Scientist: Which surface of the target, a bacterial DUF190 domain-containing protein, does this 82-residue minibinder cover?

The target sequence is: MGYRRESLGRLAVFLMPSLKLKRRGPDGIAIEDRIHRFLIGNFAGYTVETGNILGYWKDGRGEEHYGEHRLFRVAFTGKDRVAVLEAFLAAVAAEIGERSIYLETGEDAWLIYPDDGA

The starting binder is: SNEQLERLIQHIAAAMQSLRQSLRSLAAERADLERNGTGTGEGRRRLRAAQDRYPNTASSLAFLEYVHSKLLEKRAERRRQQ

Colleague: Its two helices cover a mostly helical surface, where the target's hydrophobic Phe38, Val84, Phe88 and Ala91 are bordered by charged residues and loops. All structures and outcomes here are computed, and no experiment supports them.

Scientist: What happens on mutating the binder's leucine 19 to glycine and arginine 53 to glycine?

Colleague: The design ranks far worse, with no reliable placement on the target. Originally, Leu19 in the first helix grazes target Asn42 and Val84, while Arg53 in the second hydrogen-bonds to the target backbone at Ile40, Gly41 and Phe43. Glycine removes both side chains and may loosen the helices.

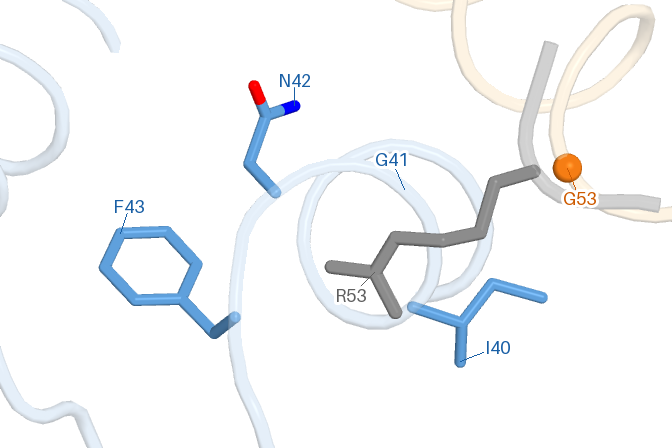
Arginine 53 to glycine, with the old side chain gray, the new residue orange, and target Ile40, Gly41, Asn42 and Phe43 blue. Throughout, dashed lines are the polar contacts of just the one model drawn; some don't hold up in repeat predictions, and the text doesn't count them.

Scientist: And serine 18 to aspartate, in the first helix?

Colleague: That is predicted to be advantageous, making this the best design so far. A hydrogen bond to target Arg81 becomes a salt bridge, and Asp18 also rests against target Val84. These gains apparently outweigh repulsion from the target's nearby Asp80.

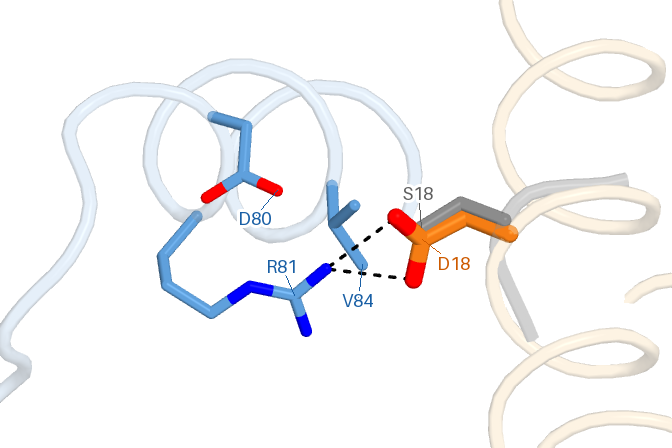
Serine 18 to aspartate, beside target Asp80, Arg81 and Val84.

Scientist: Keeping Asp18, what about alanine 15 to phenylalanine with lysine 74 to arginine?

Colleague: The predicted effect is strongly negative, and the binder's position becomes uncertain. Ala15 lightly touches target Val84 and Ala87, and Lys74 pairs with target Asp115. Since arginine keeps the charge, crowding by the ring is plausible, but neither mutation is isolated.

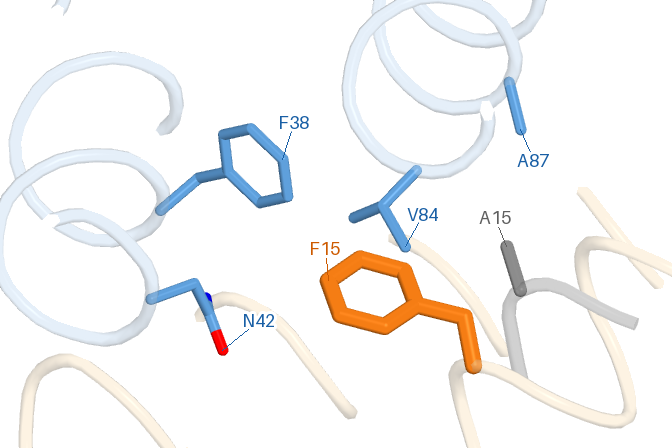
Alanine 15 to phenylalanine, near target Phe38, Asn42, Val84 and Ala87.

Scientist: How about histidine 11 to alanine with leucine 19 to phenylalanine?

Colleague: This pair underperforms badly in silico, giving no dependable complex. His11 lies against target Ala83 and Ala87 and hydrogen-bonds to the Ala83 backbone. Either losing those contacts or enlarging Leu19 could be responsible.

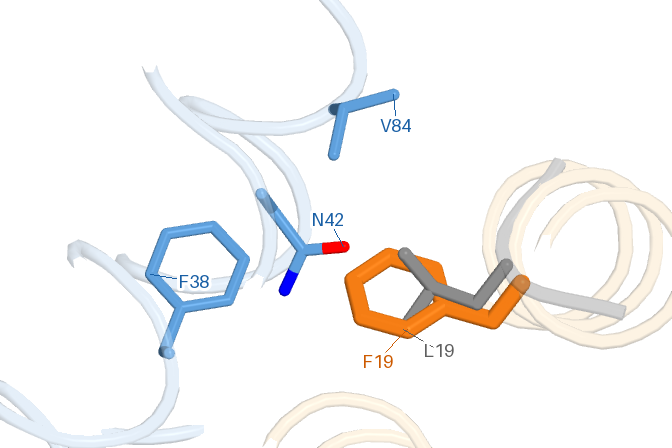
Leucine 19 to phenylalanine, near target Phe38, Asn42 and Val84.

Scientist: What does tyrosine 66 to tryptophan do in the second helix?

Colleague: It ranks worse. Tryptophan keeps the contact with target Pro26 and reaches target Glu95, but binder Lys70 loses its salt bridge to that glutamate, and binder Ser60 its hydrogen bond to target Phe38. The added packing seems a poor exchange.

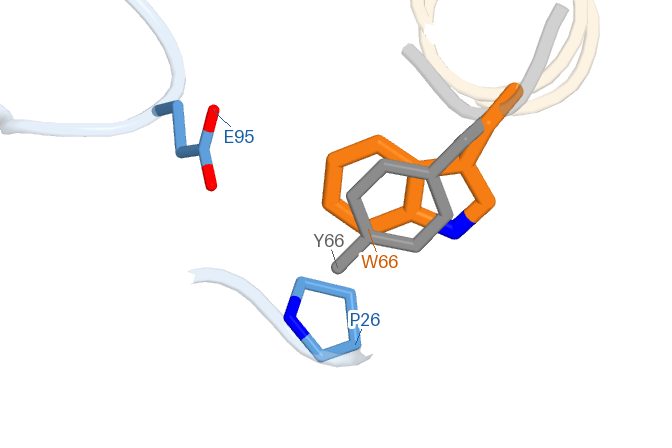
Tyrosine 66 to tryptophan, beside target Pro26 and Glu95.

Scientist: And leucine 19 to phenylalanine with phenylalanine 63 to tryptophan?

Colleague: They are predicted to be very damaging, leaving no trustworthy arrangement. Phe63 nestles among target Arg34, Phe88, Ala91, Val92 and Glu95, where tryptophan may not fit. However, Phe19 now appears in two poor designs and could be the cause.

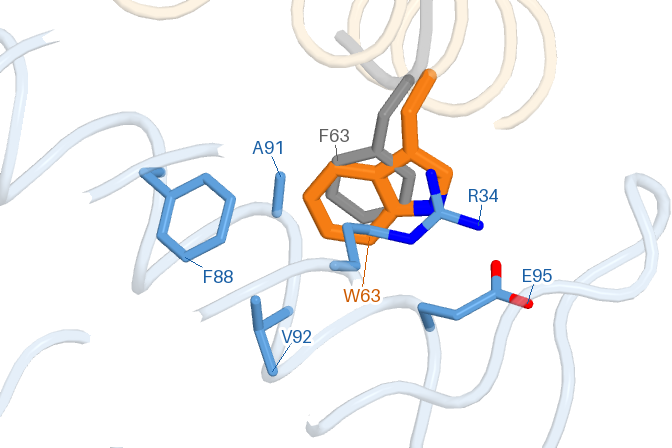
Phenylalanine 63 to tryptophan, among target Arg34, Phe88, Ala91, Val92 and Glu95.

Scientist: What about arginine 53 to methionine?

Colleague: It ranks far worse. In the best design so far, Arg53 hydrogen-bonds to the backbone of target Gly41 and Phe43. Methionine's side chain cannot donate such bonds and only brushes target Ile40 and Gly41.

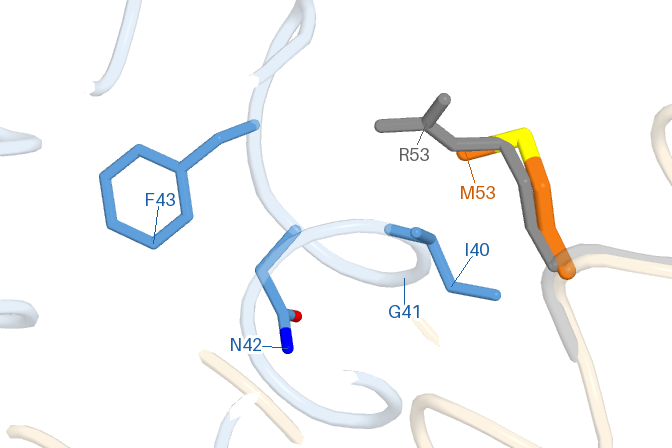
Arginine 53 to methionine, beside target Ile40 through Phe43.

Scientist: And arginine 53 to glutamine?

Colleague: The predicted effect is again strongly negative. Glutamine can donate hydrogen bonds, yet it merely skims target Ile40 and Gly41, perhaps because it is too short to reach the backbone oxygens.

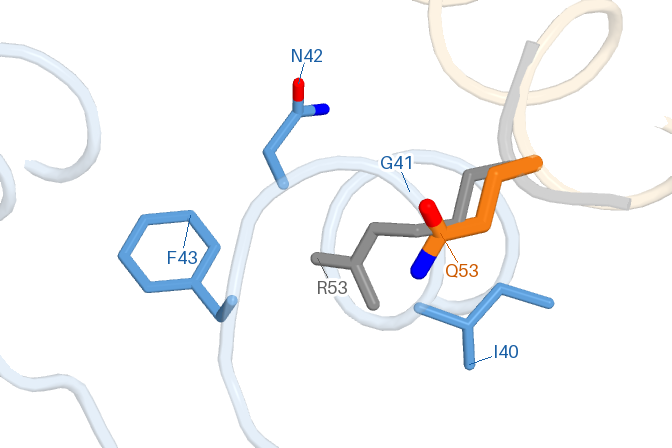
Arginine 53 to glutamine, beside target Ile40 through Phe43.

Scientist: What about arginine 53 to leucine?

Colleague: Leucine underperforms severely in silico, and no convincing complex emerges. Its short, nonpolar side chain has no way to replace arginine's bonds to the target backbone.

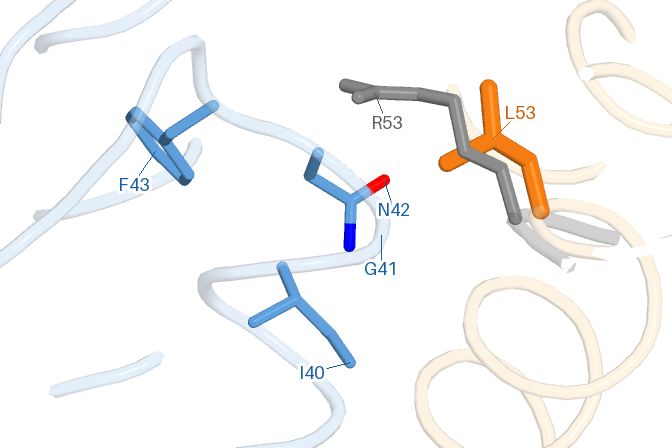
Arginine 53 to leucine, beside target Ile40 through Phe43.

Scientist: How does aspartate 18 to glutamate fare?

Colleague: It ranks worse. Glu18 still touches target Val84 and sits near target Asp80, but the salt bridge to Arg81 is gone, suggesting that the extra carbon misplaces the charge. Binder Lys74 also loses its pairing with target Asp115.

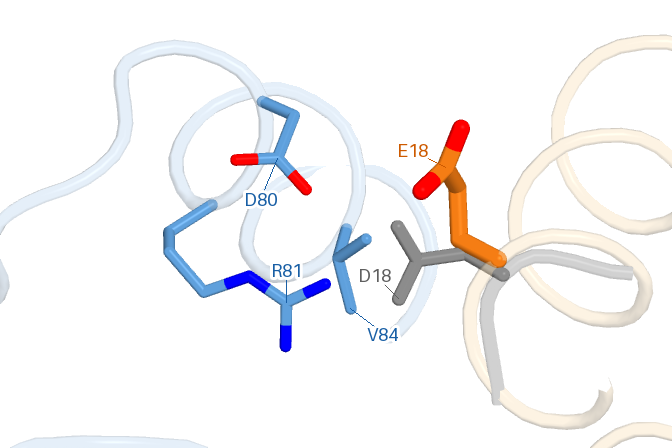
Aspartate 18 to glutamate, beside target Asp80, Arg81 and Val84.

Scientist: And aspartate 18 to asparagine with valine 67 to isoleucine?

Colleague: They are predicted to be tolerated, ranking about level, and are not carried forward. Asn18 trades the salt bridge and the repulsion for hydrogen bonds to target Asp80 and Arg81. Ile67 contacts target Ala91 as valine does, while binder Leu64 loses contact with target Phe88. Gains and losses may cancel.

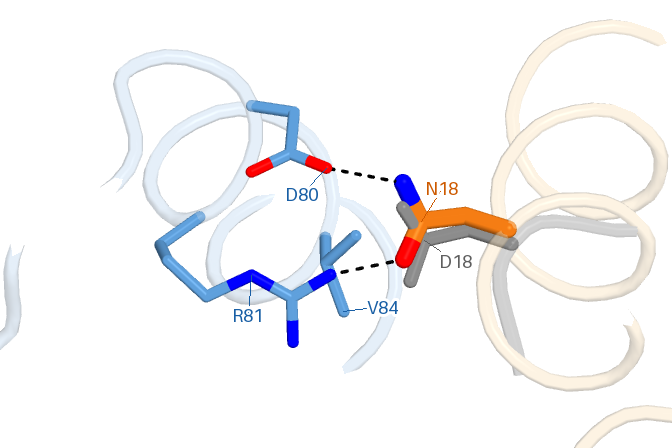
Aspartate 18 to asparagine, beside target Asp80, Arg81 and Val84.

Scientist: What does histidine 11 to alanine do alone?

Colleague: It outperforms the best design so far in silico and is kept. Ala11 gives up histidine's contacts with target Ala83 and scarcely meets Ala87, but binder Ala15 now settles against target Val84. A smaller residue may let the helix seat better. This also points to Phe19 as the problem in their earlier pairing.

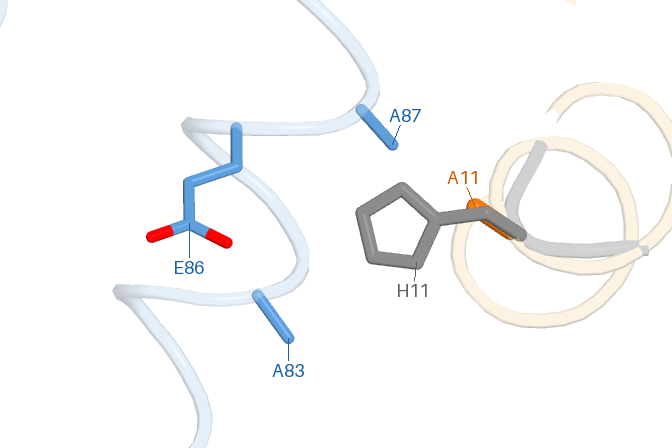
Histidine 11 to alanine, near target Ala83, Glu86 and Ala87.

Scientist: From there, what about alanine 11 to phenylalanine?

Colleague: The predicted effect is negative. The ring lies against target Ala83, Glu86 and Ala87, but binder Ala15 loses its packing with target Val84. As with histidine, bulk here may prop the helix away.

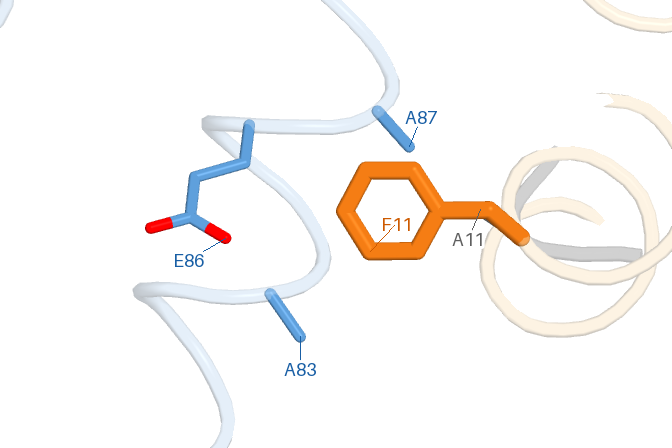
Alanine 11 to phenylalanine, near target Ala83, Glu86 and Ala87.

Scientist: And arginine 53 to tyrosine?

Colleague: That ranks worse. Arginine's hydrogen bond to the backbone of target Gly41 gives way to glancing contact with Ile40 and Gly41. The rigid ring probably cannot aim its hydroxyl suitably.

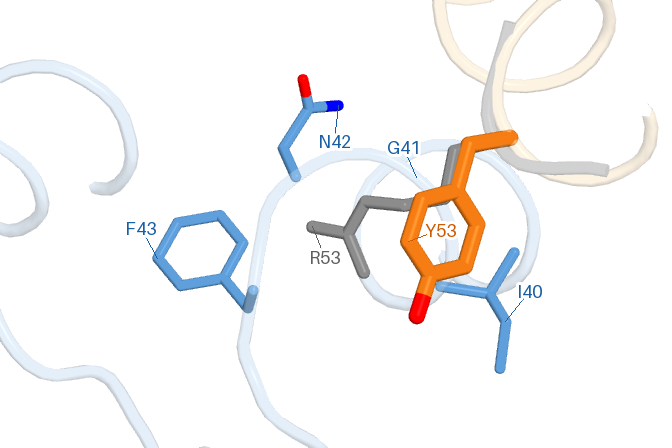
Arginine 53 to tyrosine, beside target Ile40 through Phe43.

Scientist: How about phenylalanine 63 to methionine?

Colleague: It is predicted to be highly damaging, and the binder cannot be placed reliably. Flexible methionine presumably cannot reproduce the ring's broad fit against target Phe88, Ala91 and Val92, despite being hydrophobic.

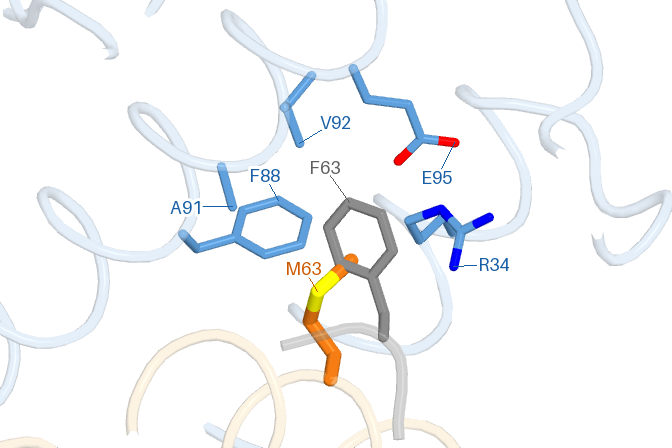
Phenylalanine 63 to methionine, among target Arg34, Phe88, Ala91, Val92 and Glu95.

Scientist: What about threonine 57 to tryptophan, in the second helix?

Colleague: The design ranks far worse, with no credible docking arrangement. Thr57 hydrogen-bonds to target Asn42 and the Gly41 backbone, and tryptophan is probably too large for such a close approach.

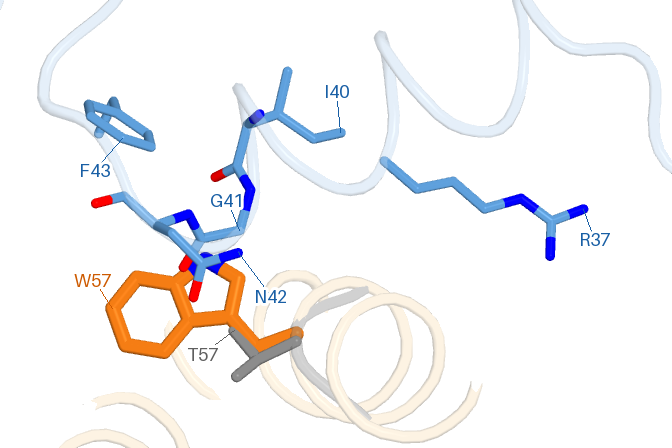
Threonine 57 to tryptophan, laid onto the earlier design's pose near target Arg37 and Ile40 through Phe43.

Scientist: And threonine 57 to isoleucine with tyrosine 66 to arginine?

Colleague: The predicted effect is positive, and both are carried forward. Ile57 exchanges threonine's hydrogen bonds for packing against target Gly41. Arg66 keeps tyrosine's contact with target Pro26 and forms salt bridges to target Asp27 and Glu95, despite the target's positive Arg34 nearby. Those bridges may help, but neither mutation can be credited separately.

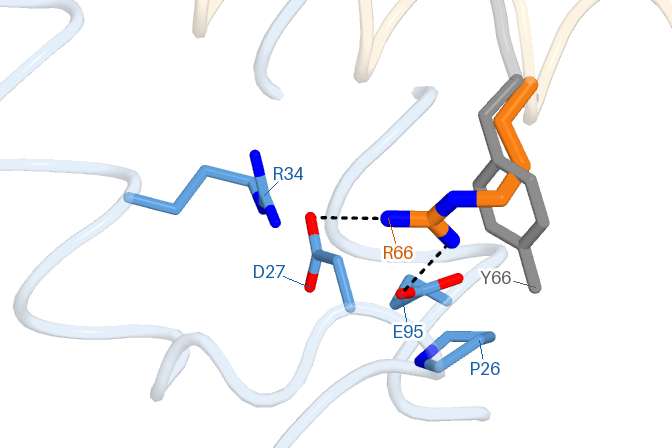
Tyrosine 66 to arginine, among target Pro26, Asp27, Arg34 and Glu95.

Scientist: What does isoleucine 12 to phenylalanine do in the first helix?

Colleague: It ranks about the same, so Ile12 stays. Isoleucine only grazes target Ala87 and Ala91, whereas the ring rests on Ala90 and Ala91. Losses elsewhere, including binder Ser59's hydrogen bond to target Arg37, may offset the gain.

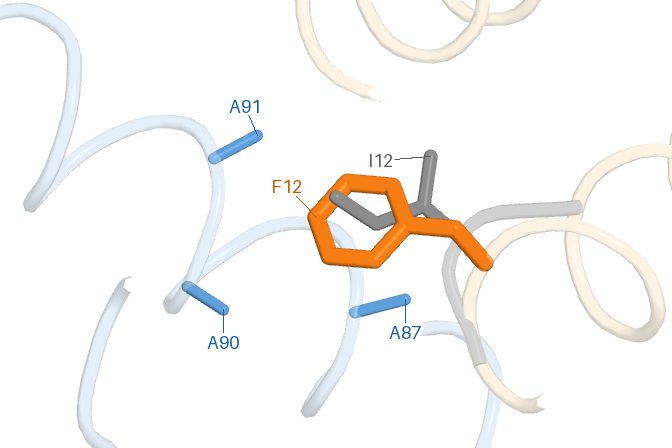
Isoleucine 12 to phenylalanine, near target Ala87, Ala90 and Ala91.

Scientist: And leucine 19 to arginine with asparagine 56 to aspartate?

Colleague: Together they underperform heavily in silico, leaving the complex uncertain. Leu19 lightly touches target Asn42, and Asn56 lies against target Arg37 and Ile40. Partly burying new charges could be costly, but the contacts do not settle the cause.

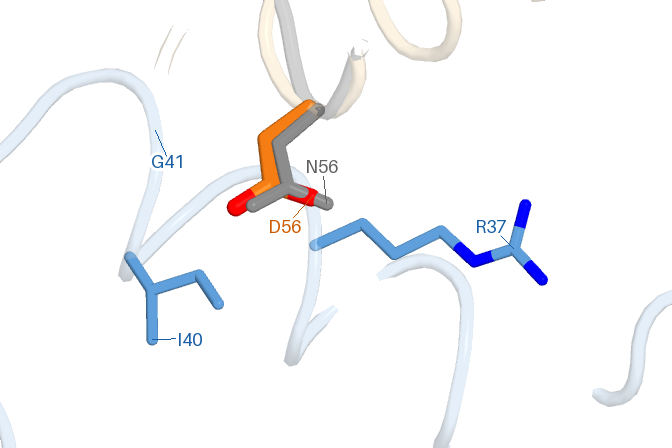
Asparagine 56 to aspartate, laid onto the earlier design's pose near target Arg37, Ile40 and Gly41.

Scientist: Which design is best overall?

Colleague: The one combining histidine 11 to alanine, serine 18 to aspartate, threonine 57 to isoleucine and tyrosine 66 to arginine. It ranks far better than the start, with a confidently predicted interface.

Its sequence is: SNEQLERLIQAIAAAMQDLRQSLRSLAAERADLERNGTGTGEGRRRLRAAQDRYPNIASSLAFLERVHSKLLEKRAERRRQQ

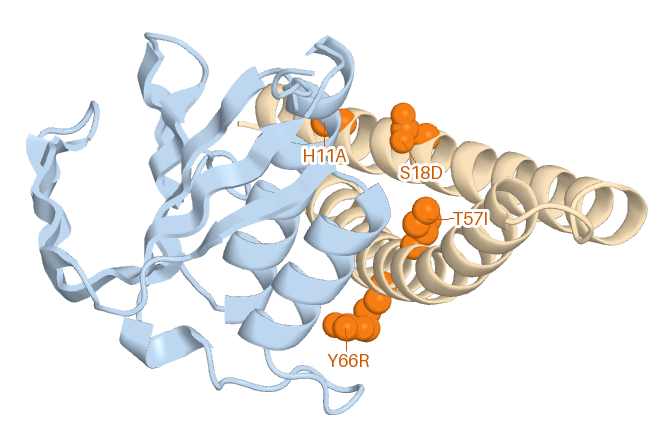
The final complex, with the target pale blue, the binder pale orange and side chains differing from the start as orange spheres.

Scientist: So what does this target want from a binder?

Colleague: The predictions favor two anchors on the binder's second helix: Phe63 on the hydrophobic patch around target Phe88, and Arg53 reaching the target backbone at Gly41. They also favor Ile57 together with Arg66, which meets target Asp27 and Glu95. Binder Lys74 and Arg78 pair with target Asp115 and Asp116, though their individual value is untested.

On the first helix, they favor a small residue at 11 and a short polar one at 18, with aspartate facing target Arg81. They argue against replacing either anchor, lengthening Asp18, placing a ring at 11, or using tryptophan at 57 or 66. Less certainly, since the evidence comes from paired mutations, they favor leaving Ala15, Leu19 and Asn56 alone.